The target was the alginate biosynthesis protein AlgA from Comamonadaceae, possibly a single domain of it.

Target sequence: MRPWGWYETVSEVTGNKIKRIQVAPGQQLSLQKHSQRAEHWVVTKGTARITLGDKEFDLTPGQHCDIAMGQVHRLANQSDETVEIVEVQFGSYLGEDDIVRLEDHYGRV

Starting minibinder sequence: GEEEAEEERRRFLERLTQLVVEAIRRRRRGERMSRRQRIELARLVARYRRMRRRGLFSERLARVVRVLLGVLRRPVRQ

Structure prediction before any mutation:
């Protein structure tokens, strides 16, 4: 159960995984990083608020950003509408346990 | 200029990712891509090739596009 929304795995093959992620209005994922994968995000719906390192910015549909291995990031939705991205992962290990949560709106550590 | 190139990338990525999402929704219902979707895919592949020849994609972004196209081009075993 995810308090912020949901995701689904669209494709998973050796070396890359694709997820579709939706964030409900006013919600956000934890600030996090991954040690064994890089990610690329493409916005498909709404205006996504992105944290990437010490910067924050908005992306709209078709806009995209790259998340390097080890780079701190967060996806947030500060609007009244659903936000959706397609996330493409690249790496030697793509298990869901490759995560370090640095700040969690919902109390997870 | 670079502003125009970024807009071309944005429009391309928007349409490609929308098509991926739509096609996956159909696949989950046991449905193949519709004729309209296949025509759109062909147009997107041609556009990708032209944009790539013009140098509009970084190595990372080209890899992202190839992964996304691979989802749509997954062999139909029938």
């Amino acid at each position: 159960m995810r308090p912020w929304g949901w995701y689904e795995t669209v494709s998973e093959v050796t070396g890359n995984k694709i997820k579709r992620i939706q964030v409900a209005p006013g919600q956000q994922l934890s600030l996090q990083k991954h040690s064994q994968r890089a990610e690329h995000w493409v916005v498909t719906k709404g205006t996504a608020r992105i944290t990437l390192g010490d910067k924050e910015f908005d992306l709209t549909p078709g806009q995209h950003c790259d998340i390097a291995m080890g780079q701190v990031h967060r996806l947030a939705n500060q609007s009244d509408e659903t936000v959706e991205i397609v996330e493409v992962q690249f790496g030697s290990y793509l298990g869901e346990d490759d995560i370090v949560r640095l700040e969690d709106h919902y109390g997870r550590v | 200029g670079e502003e125009e190139a970024e807009e071309e990338r944005r429009r391309f990525l928007e349409r490609l990712t929308q098509l991926v999402v739509e096609a996956i929704r159909r696949r989950r219902r046991g449905e193949r891509m519709s004729r309209r979707q296949r025509i759109e895919l062909a147009r997107l592949v041609a556009r990708y090739r032209r944009m790539r020849r013009r140098g509009l994609f970084s190595e990372r972004l080209a890899r992202v596009v190839r992964v996304l196209l691979g989802v749509l081009r997954r062999p139909v075993r029938q």

All structures and binding changes described here were computed predictions, not measurements.

## Candidate 1

With E to H at position 6 and R to H at position 60, predicted binding was far worse than that of the starting sequence, which remained the working design. In binder helix 3, R60 had formed a salt bridge with target D66 and leaned on F90, while E6 in helix 1 only grazed target H64. The edited binder could not be placed reliably; losing the bridge was the likelier cause.

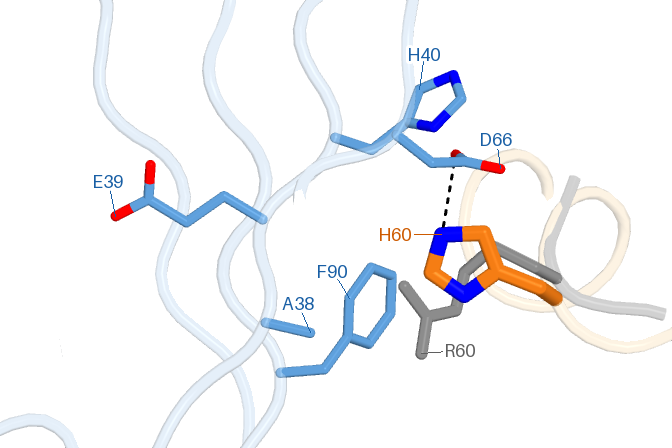
R to H at position 60 near target H40, D66 and F90, with the old side chain gray, the new one orange and target residues blue. Each close-up shows one of several predicted models, with close polar atoms joined by dashes; the text counts only contacts that most of the models share.

## Candidate 2

E to S at position 14 appeared to impair modelled binding. From binder helix 1, glutamate had rested against target P61 and G62, but serine only brushed G62. It was probably too short to cover this patch.

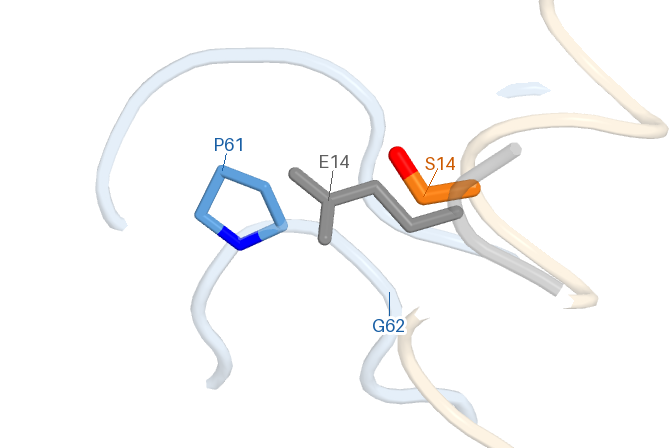
E to S at position 14, beside target P61 and G62.

## Candidate 3

Here Q to M at position 18 and R to M at position 25 sharply lowered predicted binding. In binder helix 1, Q18 had scarcely reached target T44, and R25 had sat near the likewise positive target R20. Removing that repulsion might have helped, so these contacts did not explain why no dependable complex emerged.

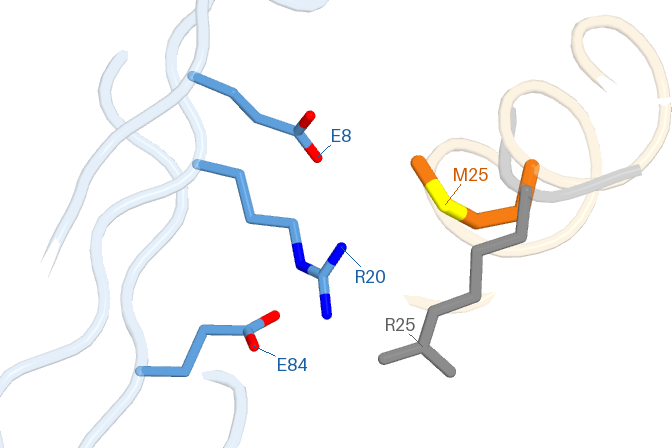
R to M at position 25, with target E8, R20 and E84.

## Candidate 4

Q to Y at position 37 with V to F at position 67 appeared highly detrimental to computed binding. Binder Q37, in helix 2, had no lasting target contact, whereas V67 in helix 3 had nestled among target N16, I18, V88 and F90. Docking became uncertain, perhaps because phenylalanine overfilled that space.

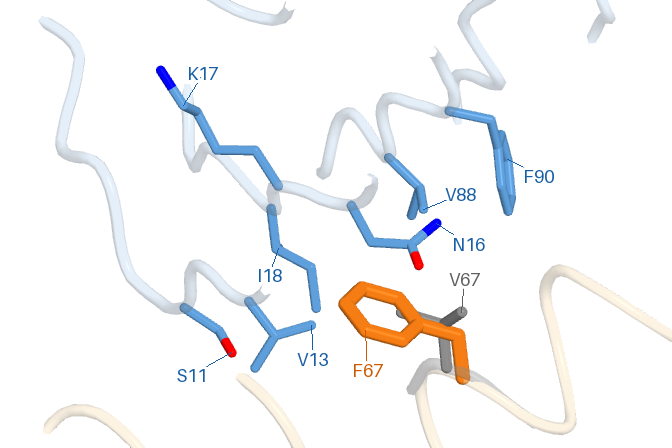
V to F at position 67, among target N16, I18, V88 and F90.

## Candidate 5

After R to M at position 60, predicted binding was worse than that of the working design. Methionine still touched target F90 but lost the salt bridge and packing with D66, and binder R74 lost its hydrogen bond to target S11. This single edit suggested that arginine's charge mattered beyond its long nonpolar stem.

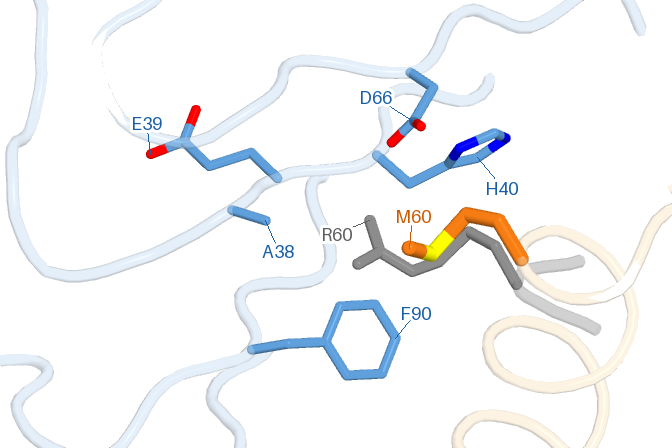
R to M at position 60, near target D66 and F90.

## Candidate 6

R to E at position 10 and R to P at position 60 were predicted to impair binding severely. In binder helix 1, R10 had hydrogen-bonded to the backbone of target P61 and lain along G62 and Q63. No clear binding mode remained. Glutamate could not donate that bond, and proline could not pair with target D66, so either edit might have been responsible.

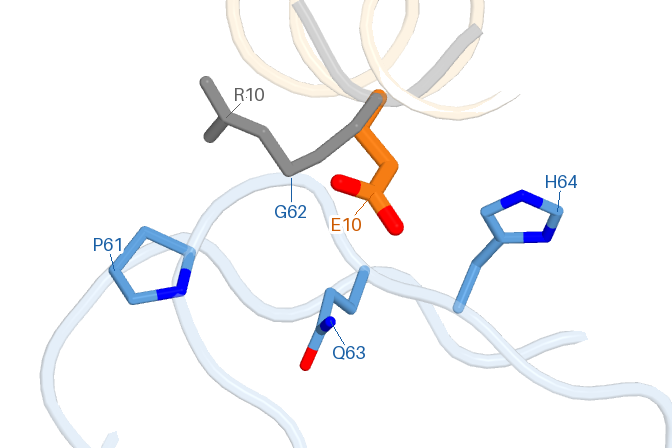
R to E at position 10, beside target P61, G62 and Q63.

## Candidate 7

Here L to N at position 13 greatly lowered computed binding. This leucine in binder helix 1 had pressed against target H64, and without it the binder's placement was unreliable. Polar asparagine was probably a poor substitute against the histidine ring, and may also have weakened the helix.

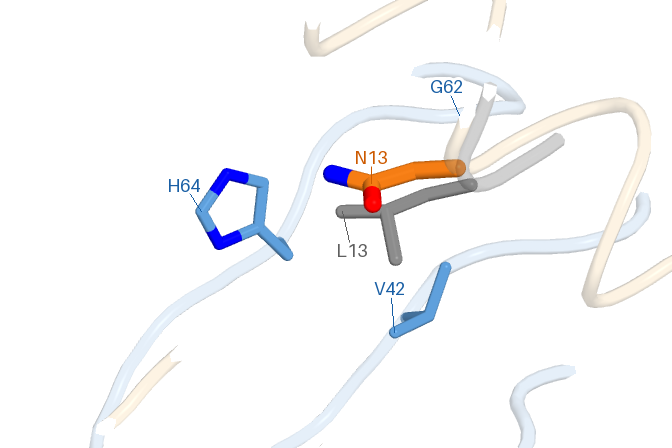
L to N at position 13, with target V42, G62 and H64.

## Candidate 8

R to S at position 10 with R to Y at position 60 appeared very harmful to predicted binding. No trustworthy complex resulted. Serine presumably lacked the reach toward target P61 and Q63, and tyrosine the charge for target D66, though their effects could not be separated.

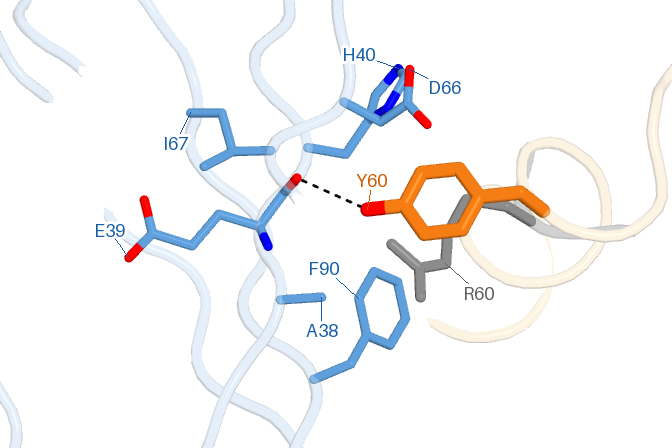
R to Y at position 60, near target H40, D66 and F90.

## Candidate 9

With R to L at position 63 and V to Y at position 64, expected binding fell far below that of the working design. Both original residues, in binder helix 3, had touched target F90, and V64 also met target H40. The new arrangement was uncertain, but tyrosine may have been too bulky for the valine's place.

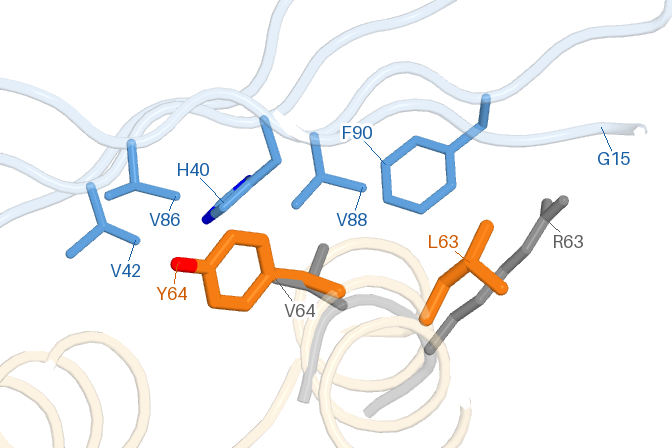
V to Y at position 64 and R to L at position 63, with target H40, V88 and F90.

## Candidate 10

L to P at position 61 appeared to impair modelled binding badly. In binder helix 3, leucine had lain against target H40 and H64. Proline, which lacks the backbone hydrogen used in helical bonding, probably disturbed both the helix and that packing, and the binder found no settled position.

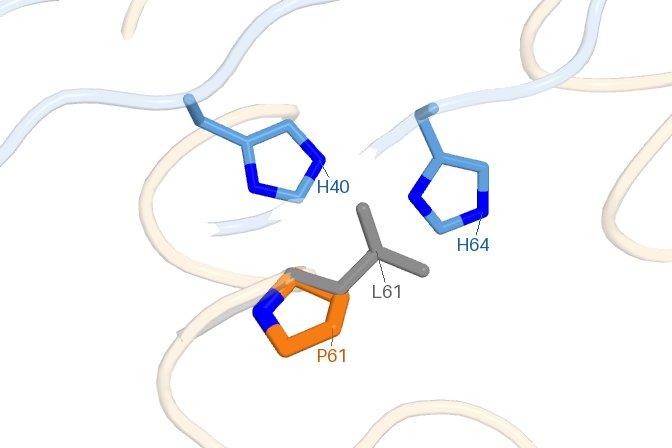
L to P at position 61, beside target H40 and H64.

## Candidate 11

Here L to I at position 13 and L to P at position 61 steeply lowered predicted binding. Both binder leucines had contacted target H64, and docking was again unreliable. Since the proline had done such damage alone, this revealed little about isoleucine.

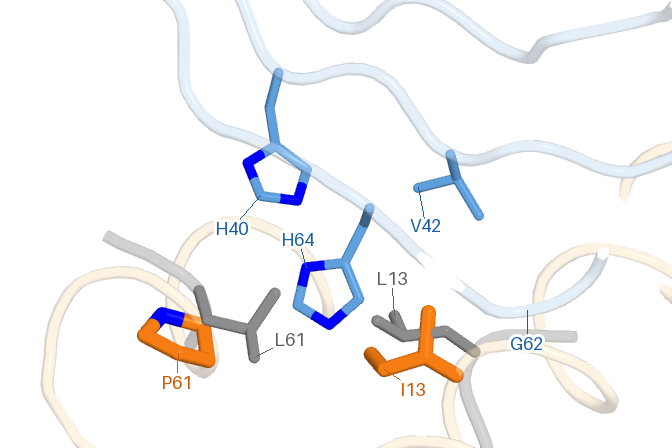
L to I at position 13 and L to P at position 61, with target H40, V42 and H64.

## Candidate 12

R to P at position 25 with V to E at position 64 appeared strongly detrimental to computed binding. Binder E64 still met target H40 and F90 and even hydrogen-bonded to H40, while binder P25 made no consistent contact. Burying a charge, putting proline in helix 1, or both probably outweighed the new bond.

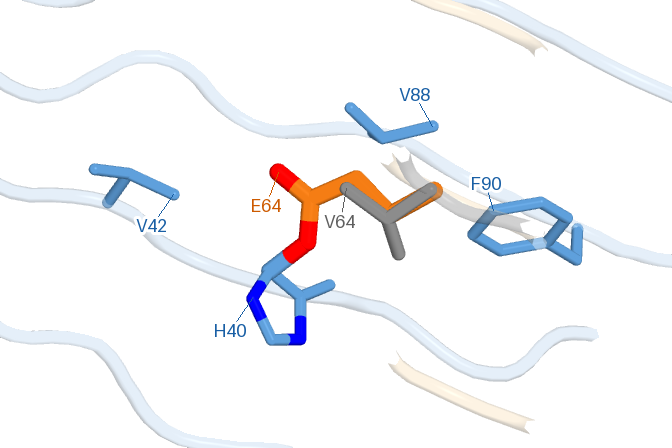
V to E at position 64, among target H40, V42, V88 and F90.

## Candidate 13

After R to L at position 10 and T to Y at position 17, predicted binding was much weaker than the working design's. In binder helix 1, T17 had fitted against target V42 and V86, where tyrosine may have been crowded. Leucine also could not replace arginine's hydrogen bond to target P61. With no reliable complex, both explanations stayed open.

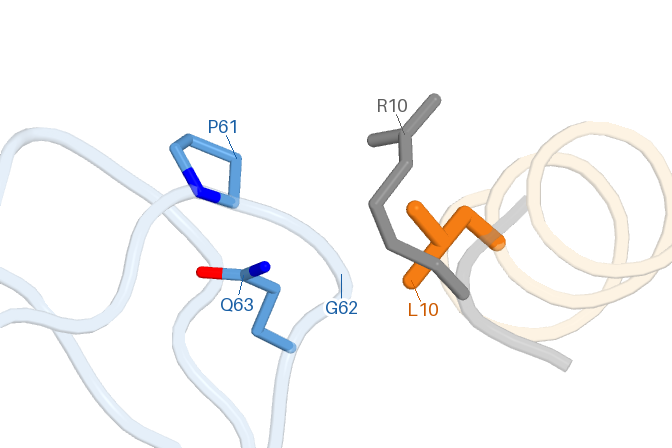
R to L at position 10, near target P61, G62 and Q63.

## Candidate 14

E to F at position 14 and Q to V at position 18 appeared to improve modelled binding, and this became the working design. Binder F14 kept contact with target P61 and G62 and reached T44 too, while binder V18 had no stable partner. Elsewhere, binder R25 gained a salt bridge with target E8, and binder R28 gained packing and a backbone hydrogen bond with target V10. Broader nonpolar coverage at position 14 plausibly helped, although neither edit was tested alone.

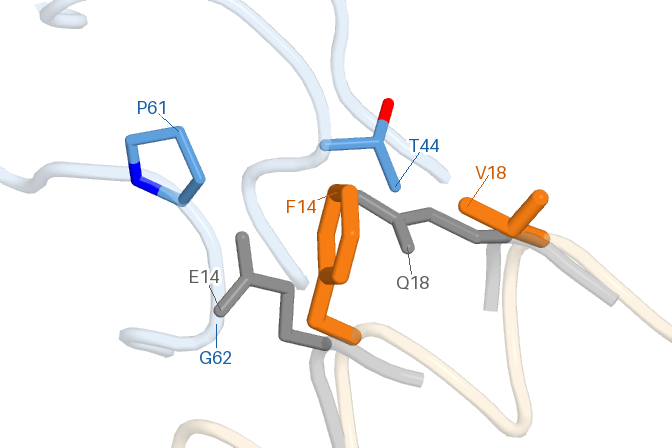
E to F at position 14 and Q to V at position 18, with target T44, P61 and G62.

## Candidate 15

Here F to L at position 14 and R to D at position 25 raised predicted binding, and both were carried forward. Leucine covered the same target residues as phenylalanine. Binder D25 formed a salt bridge with target R20, but now faced a like charge in target E8, reversing arginine's situation. Binder V18 settled onto target T44, while binder R28 lost its hold on target V10. Pairing with R20 may have been the better trade, or leucine the better fit.

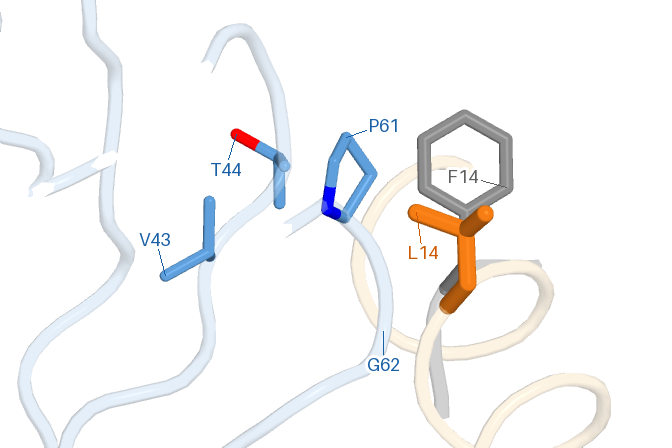
F to L at position 14, beside target T44, P61 and G62.

## Candidate 16

L to S at position 14 with R to H at position 63 appeared very damaging to computed binding, and neither was kept. Binder H63 still met target F90, but serine lost target T44 and only skimmed P61 and G62. Binder T17 and V18 also left target T44, and T17 left target V86. As in candidate 2, serine seemed too small here.

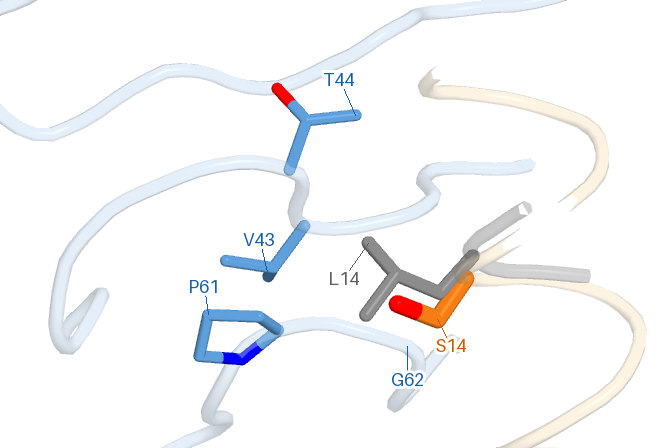
L to S at position 14, near target T44, P61 and G62.

## Candidate 17

After D to E at position 25, predicted binding was on par with that of the working design, which kept its aspartate. Glutamate preserved the salt bridge to target R20 and avoided the close approach to target E8. Either acid apparently served, suggesting that the repulsion cost little.

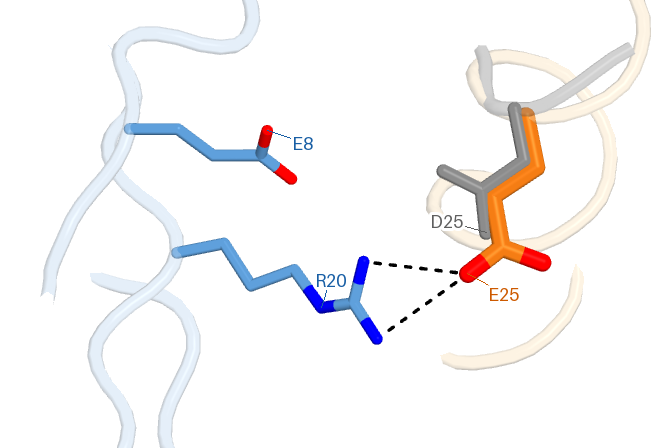
D to E at position 25, with target E8 and R20.

## Candidate 18

R to Y at position 10 and V to H at position 21 were predicted to impair binding greatly, and were dropped. Tyrosine lay along target G62, Q63 and H64 without the hydrogen bond to P61. In binder helix 1, V21 had touched target R20; histidine added target T44, V86 and a hydrogen bond to E84. However, binder V18 lost target T44, and binder R28 lost a hydrogen bond to the backbone of target T9. The rings may have shifted the helix, costing more than their new contacts supplied.

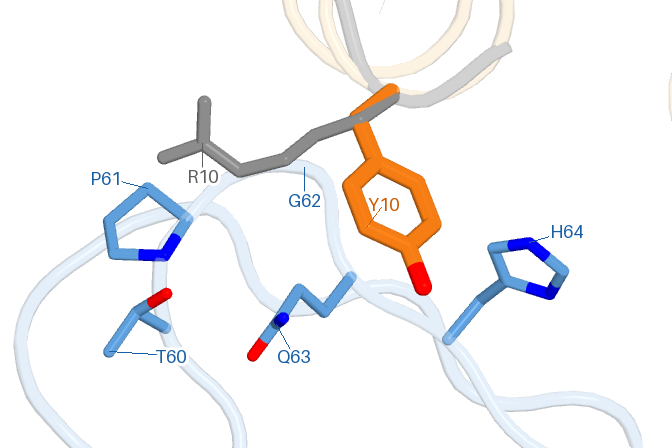
R to Y at position 10, beside target P61, G62, Q63 and H64.

## Candidate 19

Here V to L at position 21 raised predicted binding and was kept. Leucine retained the packing against target R20, added a backbone hydrogen bond with it and reached target V86. This isolated edit suggested that a slightly longer nonpolar side chain filled space that valine had left open.

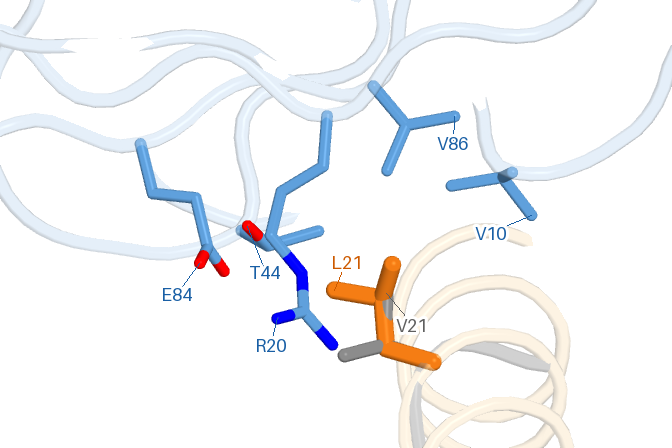
V to L at position 21, among target V10, R20, T44 and V86.

## The final design

Candidate 19 was the best overall, with predicted binding far better than the start and a confidently modelled interface. Its net edits, all in helix 1, were E to L at position 14, Q to V at position 18, V to L at position 21 and R to D at position 25.

Final sequence: GEEEAEEERRRFLLRLTVLVLEAIDRRRRGERMSRRQRIELARLVARYRRMRRRGLFSERLARVVRVLLGVLRRPVRQ

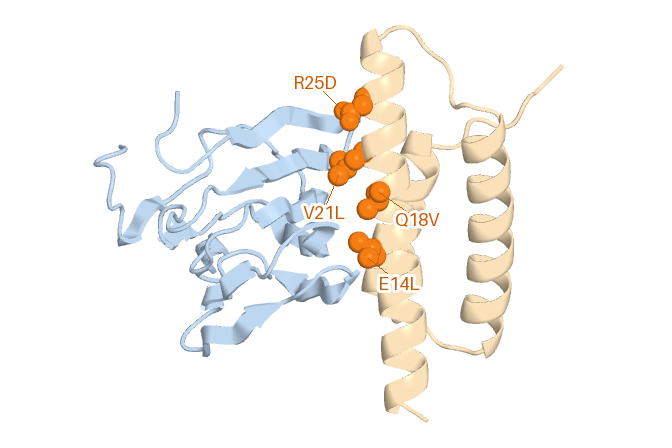
The whole final complex, with the target pale blue, the binder pale orange and side chains that differ from the start as orange spheres.

## What the target wanted

The predictions favored binder helices 1 and 3 lying across the target's strands. On helix 1, they favored leucine at 13 against target H64, leucine or phenylalanine at 14 over target T44, P61 and G62, and leucine at 21 reaching target V86, with compact binder T17 and V18 between. Charged residues flanked this stretch: arginine at 10 along target G62 and Q63, either acid at 25 for target R20, and arginine at 28 for target E8.

On helix 3, they favored arginine at 60 for target D66 and leucine at 61 against target H64, while binder R63, V64 and V67 gathered around target F90.

The clearest things to avoid were asparagine at 13, serine at 14, loss of the charge at 60 and proline at 61. Replacing binder R10, placing aromatic rings at 17, 64 or 67, or adding a charge at 64 also looked unfavorable, though that evidence came only from paired edits.